Substitutions in a minibinder designed against Mucin-6

The starting design was an 89-residue helical minibinder, modelled with its first helix lying across strands and neighbouring loops of human Mucin-6 (MUC6). All structures and binding changes here came from computational prediction of each variant's interface, not from measurement.

Target sequence: GHCSLEGGSFVTTFDARPYRFHGTCTYILLQSPQLPEDGALMAVYDKSGVSHSETSLVAVVYLSRQDKIVISQDEVVTNNGEAKWLPYKTRNITVFRQTSTHLQMATSFGLELVVQLRPIFQAYVTVGPQFRGQTRGLCGNFNGDTTDDFTTSMGIAEGTASLFVDSWRAGNCPAALERETDPCS

Starting design: DTLRKLARILYWLATVLAWLAERAFEAGNFEEAFELAEYAGKLIEEAIRLAAEAIKEGDTDPETEELLKEAEKLAKEVERFIAKVAEEL

Computed backbone of the complex, before any changes:
Amino acid sequence: GHCSLEGGSFVTTFDARPYRFHGTCTYILLQSPQLPEDGALMAVYDKSGVSHSETSLVAVVYLSRQDKIVISQDEVVTNNGEAKWLPYKTRNITVFRQTSTHLQMATSFGLELVVQLRPIFQAYVTVGPQFRGQTRGLCGNFNGDTTDDFTTSMGIAEGTASLFVDSWRAGNCPAALERETDPCS
Amino acid sequence: DTLRKLARILYWLATVLAWLAERAFEAGNFEEAFELAEYAGKLIEEAIRLAAEAIKEGDTDPETEELLKEAEKLAKEVERFIAKVAEEL
């Protein structure tokens, strides 16, 4: 399964459902029982450009009981708060520079993350077949049906991306709709 | 510039950990909540130190002072939360 975070605000789910949102928050991309130690993959979005309504991906975060890995737009990679030189390896995770413009986080548990650093910060999430039907978050549920990919954290399938995205916030941040009504945009 | 950027990353990670700590507390997982909150506190203190060092080294970007203020506020919130969780242990 493949999930992508492209441009400033575009997402394509594991079931190939595209959508767009604007928000300044950390969001849960992927939770699954297939991730060890209560693992979750998250995305950090922040304002971009001069418009208050424009936002873009600035970091990807992998959290578990053992690992707290941040890969940022500014090429700084941390684990447990310590900045790391690449390649960086734990028992189950290796982070390394794939090319001059791409970083990769490879794991032993079927998750792969590729991050494009330039010209635009983008992320590409790949999961093995064991994740089928067992994912939740912004990348959808990986069940082969795009009609319920907008399933909220409460388990409700929504018809609009904004309600779906807001349900997956990981932090105290304004709702996406509230920010899109900013008169300065 | 580098110090401000690392401080911001640590601040963002700390906000996520603090949020997860609150979720663990609400679920009754008090040991997990305590561990997450303590870790968030350590990251916030490092973010504060880095932001303050950036200013001392001549960083005049107003975002750096704003980050320092936000980090100090979050540190107080996390400290109070840690005390609250400790009462449940």

Along binder helix 1, Ile9 rested against target Val70, Ser72 and Val76, Leu10 against Gly81, and Trp12 against Val44, Asp46 and Val58. Binder Leu13 met target Val70, Val16 met Thr26, Met42 and Leu63, Leu17 met Lys68, and Trp19 covered Ile28, Ala170 and Gly171. Beside this mostly hydrophobic face, binder Lys5 formed a salt bridge with target Asp74. From helix 2, Tyr39 leaned on target Lys68 and hydrogen-bonded to the backbone of target Asn80.

Mutant 1. Y39N left predicted binding about the same. The short asparagine in helix 2 lost the tyrosine's contacts with target Lys68 and Asn80 and found no lasting replacement. Those contacts apparently contributed little here, a reminder that a visible hydrogen bond need not be an important one. The starting design remained the incumbent, the best design so far.

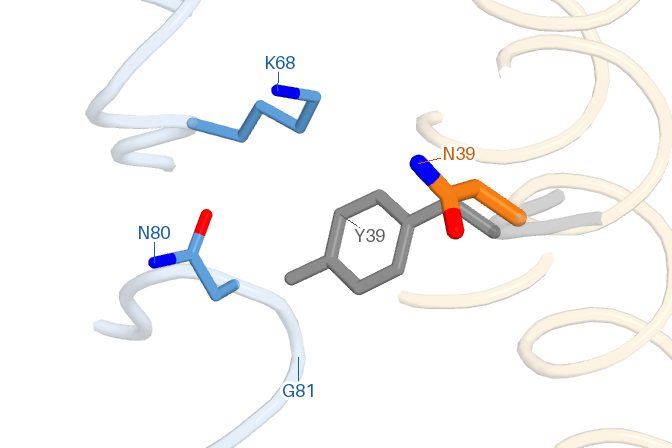
Y39N beside target Lys68, Asn80 and Gly81, with the old side chain gray, the new one orange and target residues blue. Each close-up shows one of several predicted models, with close polar atoms joined by dashes; the discussion ignores those that don't recur across predictions.

Mutant 2. I9V with E46Y gave neither a better nor a poorer predicted binder. One carbon smaller than isoleucine, Val9 kept target Val70 but lost Ser72 and Val76, while position 46 in helix 2 made no stable contact with either side chain. Elsewhere, binder Leu6, Leu13 and Trp19 gained target Ala83, Leu63 and Arg169, respectively, and binder Leu17 lost target Lys68. Gains and losses may have cancelled, and the pair was set aside.

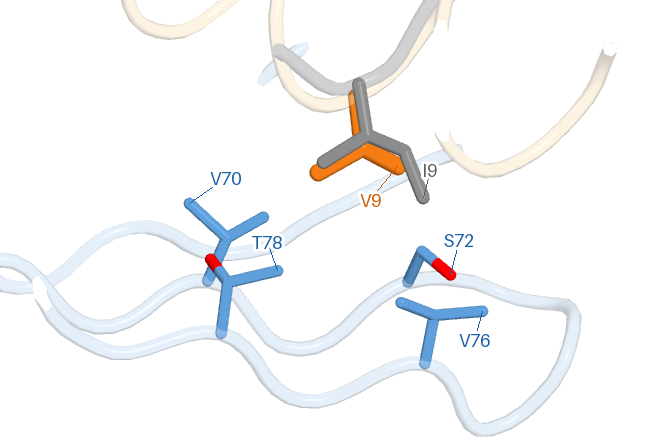
I9V with target Val70, Ser72, Val76 and Thr78.

Mutant 3. T15V was predicted to boost binding. Thr15 in helix 1 had no persistent target contact, and valine only grazed target Gly171. Swapping a hydroxyl for a methyl preserves the branched shape while removing polarity, which may have suited the edge of the hydrophobic face, although so light a contact explains little. This mutant became the incumbent.

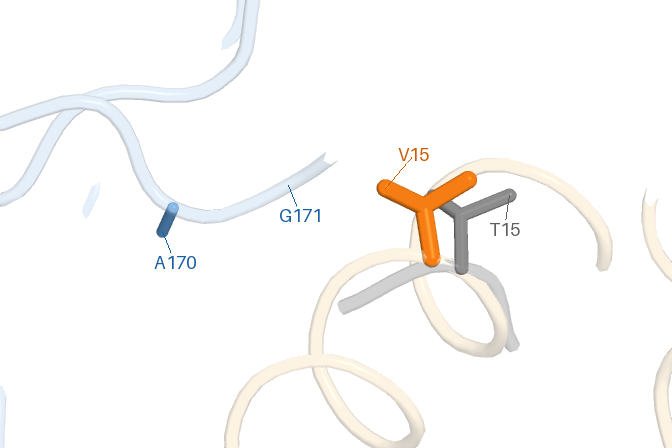
T15V near target Ala170 and Gly171.

Mutant 4. E35R produced a poorer predicted binder and was dropped. Neither side chain at this helix 2 position engaged the target. Binder Ile9 lost target Val76, while binder Lys5 gained a salt bridge to target Asp74 and binder Val15 settled against target Gly171 and Asn172. The charge reversal may have acted indirectly, but these mixed shifts did not account for the decline.

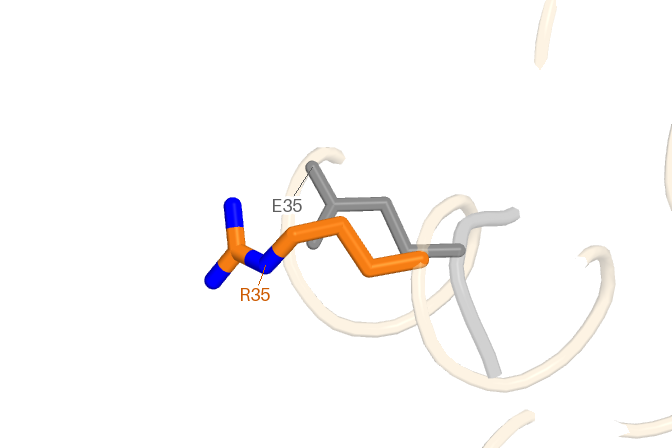
E35R, with no target residue close enough to be drawn.

Mutant 5. W19V with K73M was predicted to diminish binding sharply, and both were discarded. Trp19 had spanned target Ile28, Ala170 and Gly171, whereas Lys73 in helix 3 had no regular partner on the target. The mutant could not be placed reliably, so its contacts could not be read. Losing the broad indole ring seemed the likelier cause, though this pair alone could not separate the two substitutions.

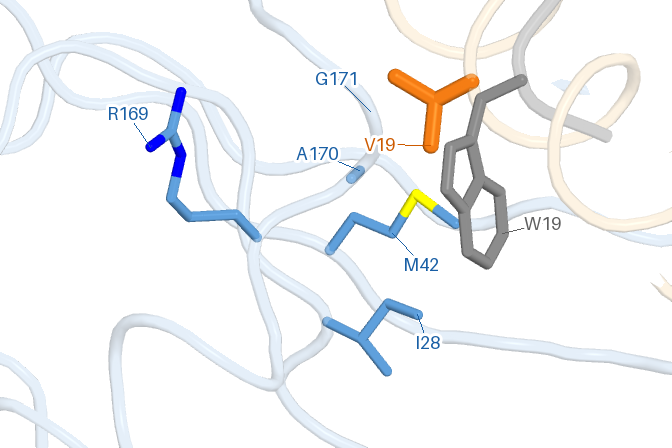
W19V with target Ile28, Met42, Arg169, Ala170 and Gly171.

Mutant 6. L20E made no appreciable difference to predicted binding. Leu20 in helix 1 had brushed target Leu63, and glutamate brushed target Met42 instead, while binder Trp19 picked up target Arg169. Position 20 probably lay at the rim of the interface, where a carboxylate can stay in water. The incumbent stood.

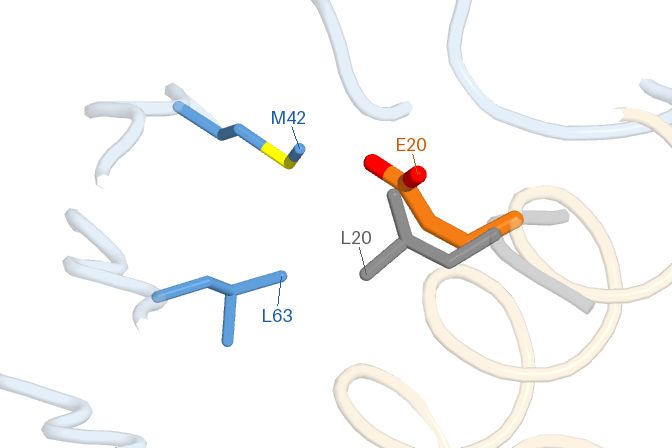
L20E beside target Met42 and Leu63.

Mutant 7. With Y39E, predicted binding held level. Glutamate still lay against target Lys68, without forming a salt bridge, and the hydrogen bond to target Asn80 disappeared. Binder Lys5 gained its salt bridge to target Asp74, while binder Trp19 lost target Ile28. The tyrosine again looked dispensable, but the incumbent was unchanged.

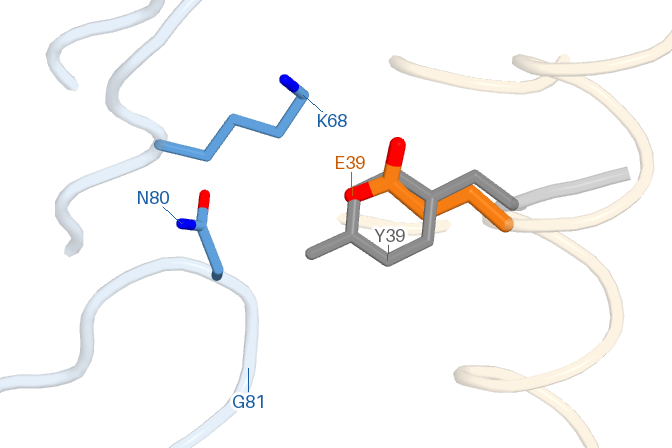
Y39E with target Lys68, Asn80 and Gly81.

Mutant 8. I9V with L20E yielded a far better predicted binder, and both joined T15V in the incumbent. Val9 retained target Val70, Val76 and Thr78 while giving up Ser72. Glu20 lightly touched target Met42 as well as Leu63, and binder Tyr39 gained packing and another hydrogen bond with target Asn80. L20E alone had been neutral, as had I9V alongside E46Y before Val15 was present, so the benefit appeared to depend on the combination. The helix may have seated better, but the modest contact changes did not explain so large a gain.

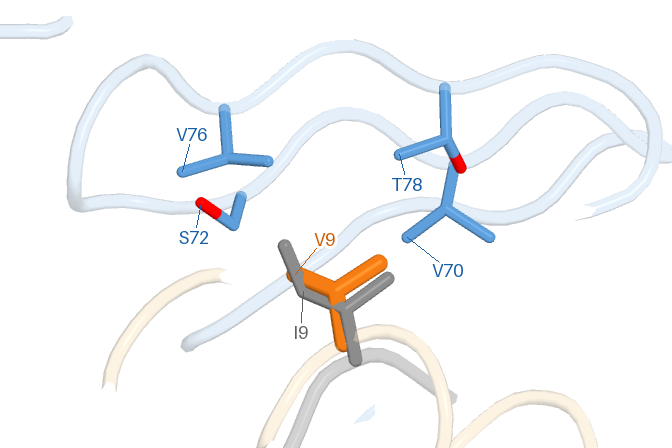
I9V among target Val70, Ser72, Val76 and Thr78.

Mutant 9. K42E was predicted neither to boost nor to diminish binding and was not kept. This helix 2 position had no sustained target contact before or after. Binder Glu63 came near the like-charged target Asp46, and binder Tyr39 lost a hydrogen bond to target Asn80, without evident cost.

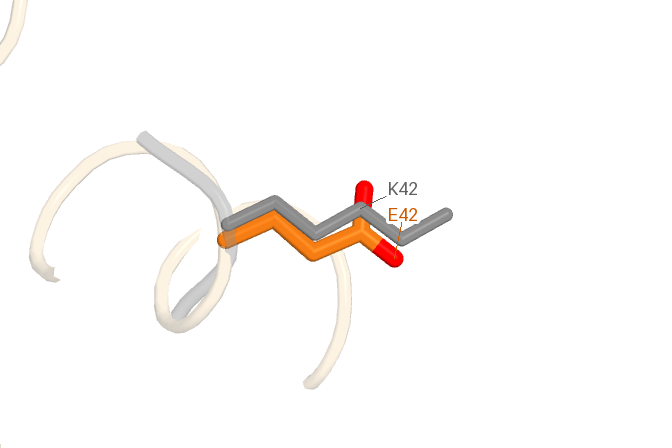
K42E, with no target residue near enough to show.

Mutant 10. T2I with Y39E was predicted to boost binding, and both entered the incumbent. Near the start of helix 1, Ile2 just reached target Val76, where threonine had made no stable contact. Glu39 gave up the tyrosine's packing and hydrogen bonds with target Asn80 but stayed against target Lys68, now forming a salt bridge. Pairing opposite charges offered a plausible explanation. However, Y39E had been neutral in an earlier incumbent and T2I was never tried alone, so neither could take sole credit.

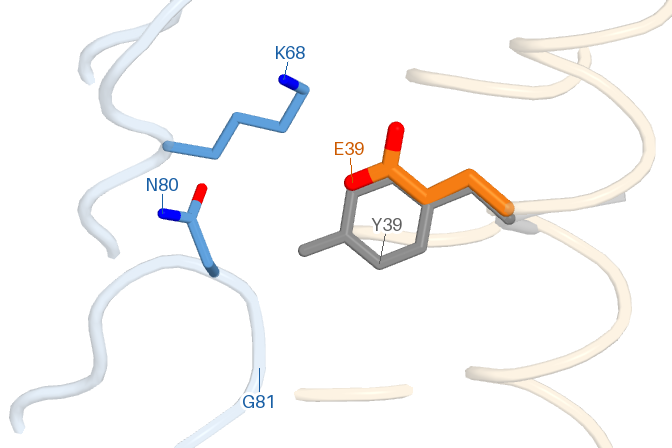
Y39E near target Lys68, Asn80 and Gly81.

Mutant 11. E46R left predicted binding essentially unchanged. Unlike glutamate, arginine reached from helix 2 to hydrogen-bond with the backbone of target Gly81 and form a salt bridge with target Glu82. Binder Glu20 settled onto target Leu63, but binder Leu13 and Val16 lost target Val70 and Leu63, respectively. The new polar contacts may have been offset by lost hydrophobic packing, and the substitution was not retained.

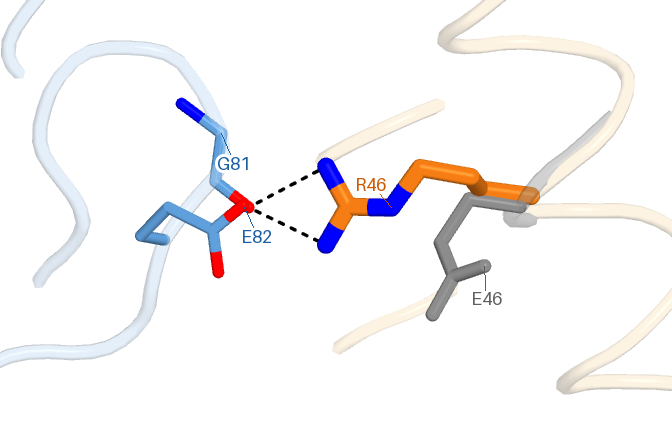
E46R beside target Gly81 and Glu82.

Mutant 12. L6I, E46R and E70K together gave a predicted binder on a par with the incumbent. Leu6 in helix 1 had skimmed target Val76, Thr78 and Ala83, and isoleucine skimmed only Val76. Arg46 repeated its bonds to target Gly81 and Glu82, while position 70 in helix 3 stayed out of the interface. The packing shifts of the previous mutant recurred, binder Glu39 lost its packing against target Lys68, and binder Trp19 gained a hydrogen bond to the backbone of target Arg169. This looked like another even trade, and none of the three was carried forward.

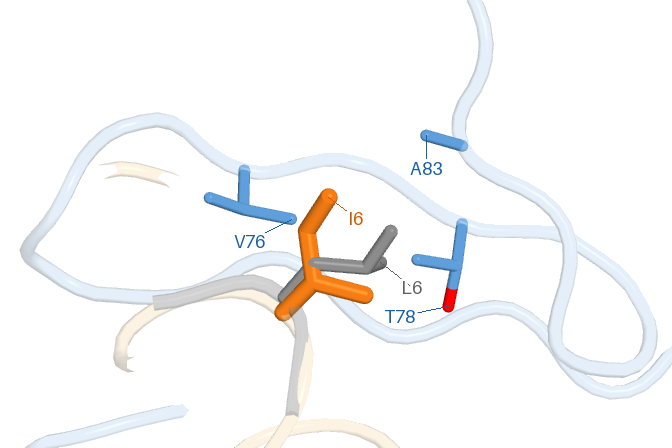
L6I with target Val76, Thr78 and Ala83.

Mutant 13. A52E with E70K had little effect on predicted binding, so the incumbent stayed. Neither position, in helices 2 and 3 respectively, held a target contact before or after. Binder Leu13, Val16 and Glu20 shifted as in the previous two mutants, showing that this rearrangement did not require Arg46 and weakening the idea that it had been costly.

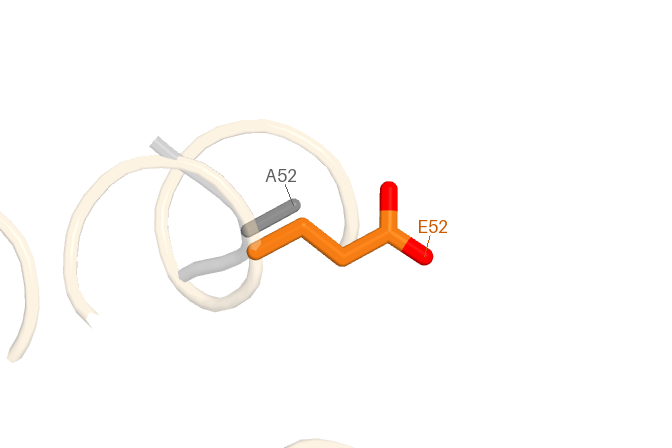
A52E, with no target residue within drawing distance.

Mutant 14. W19N made a much poorer predicted binder and was rejected. Asparagine kept target Ala170 and Gly171 and added hydrogen bonds to the backbone of target Ala170 and Asn172, but lost Ile28. Target Met42 lost binder Val16 and gained Glu20, while target Arg179 formed a salt bridge with binder Glu66 and came near the like-charged binder Arg8. Together with the mutant carrying W19V, this suggested that the site needed a large nonpolar surface, for which extra hydrogen bonds did not compensate.

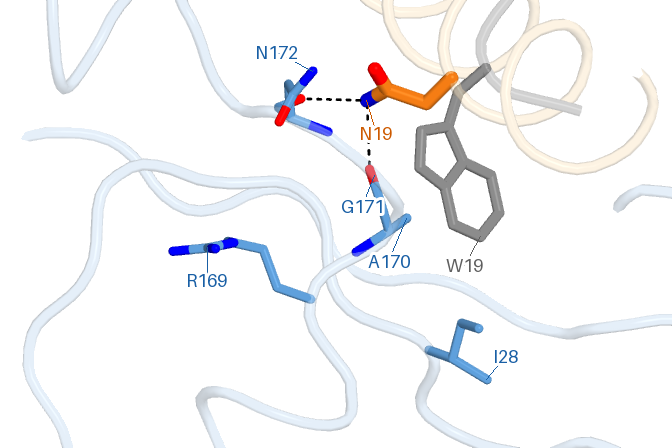
W19N with target Ile28, Arg169, Ala170, Gly171 and Asn172.

The best design overall was mutant 10, carrying T2I, I9V, T15V, L20E and Y39E. It was a far better predicted binder than the starting design, and its interface was modelled with confidence.

Final design: DILRKLARVLYWLAVVLAWEAERAFEAGNFEEAFELAEEAGKLIEEAIRLAAEAIKEGDTDPETEELLKEAEKLAKEVERFIAKVAEEL

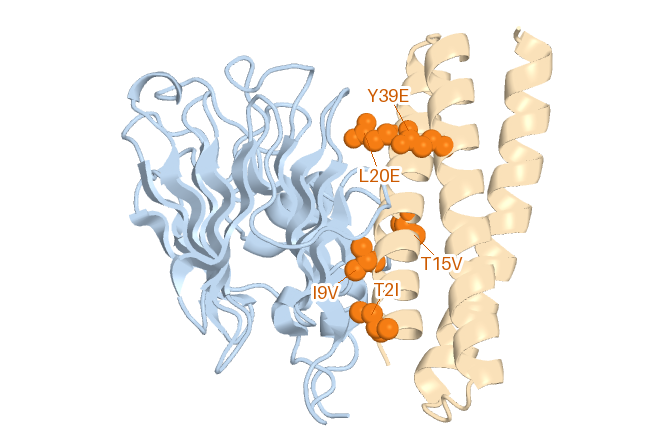
The whole final complex, with the target pale blue, the binder pale orange and side chains that differ from the start as orange spheres.

Against this target, the predictions favored a hydrophobic face on binder helix 1, carried by aliphatic Val9, Leu10, Leu13, Val16 and Leu17 and aromatic Trp12 and Trp19, although only positions 9 and 19 among these were varied. The clearest preference was for a large ring at binder position 19, over target Ile28, Ala170 and Gly171. They also favored binder Val15, Val9 together with Glu20, and Ile2 together with an acidic residue at 39 facing target Lys68, while binder Lys5 remained against target Asp74. They argued against small side chains at binder position 19 and arginine at 35, and gave no reason to add hydrogen bonds or salt bridges merely for their own sake.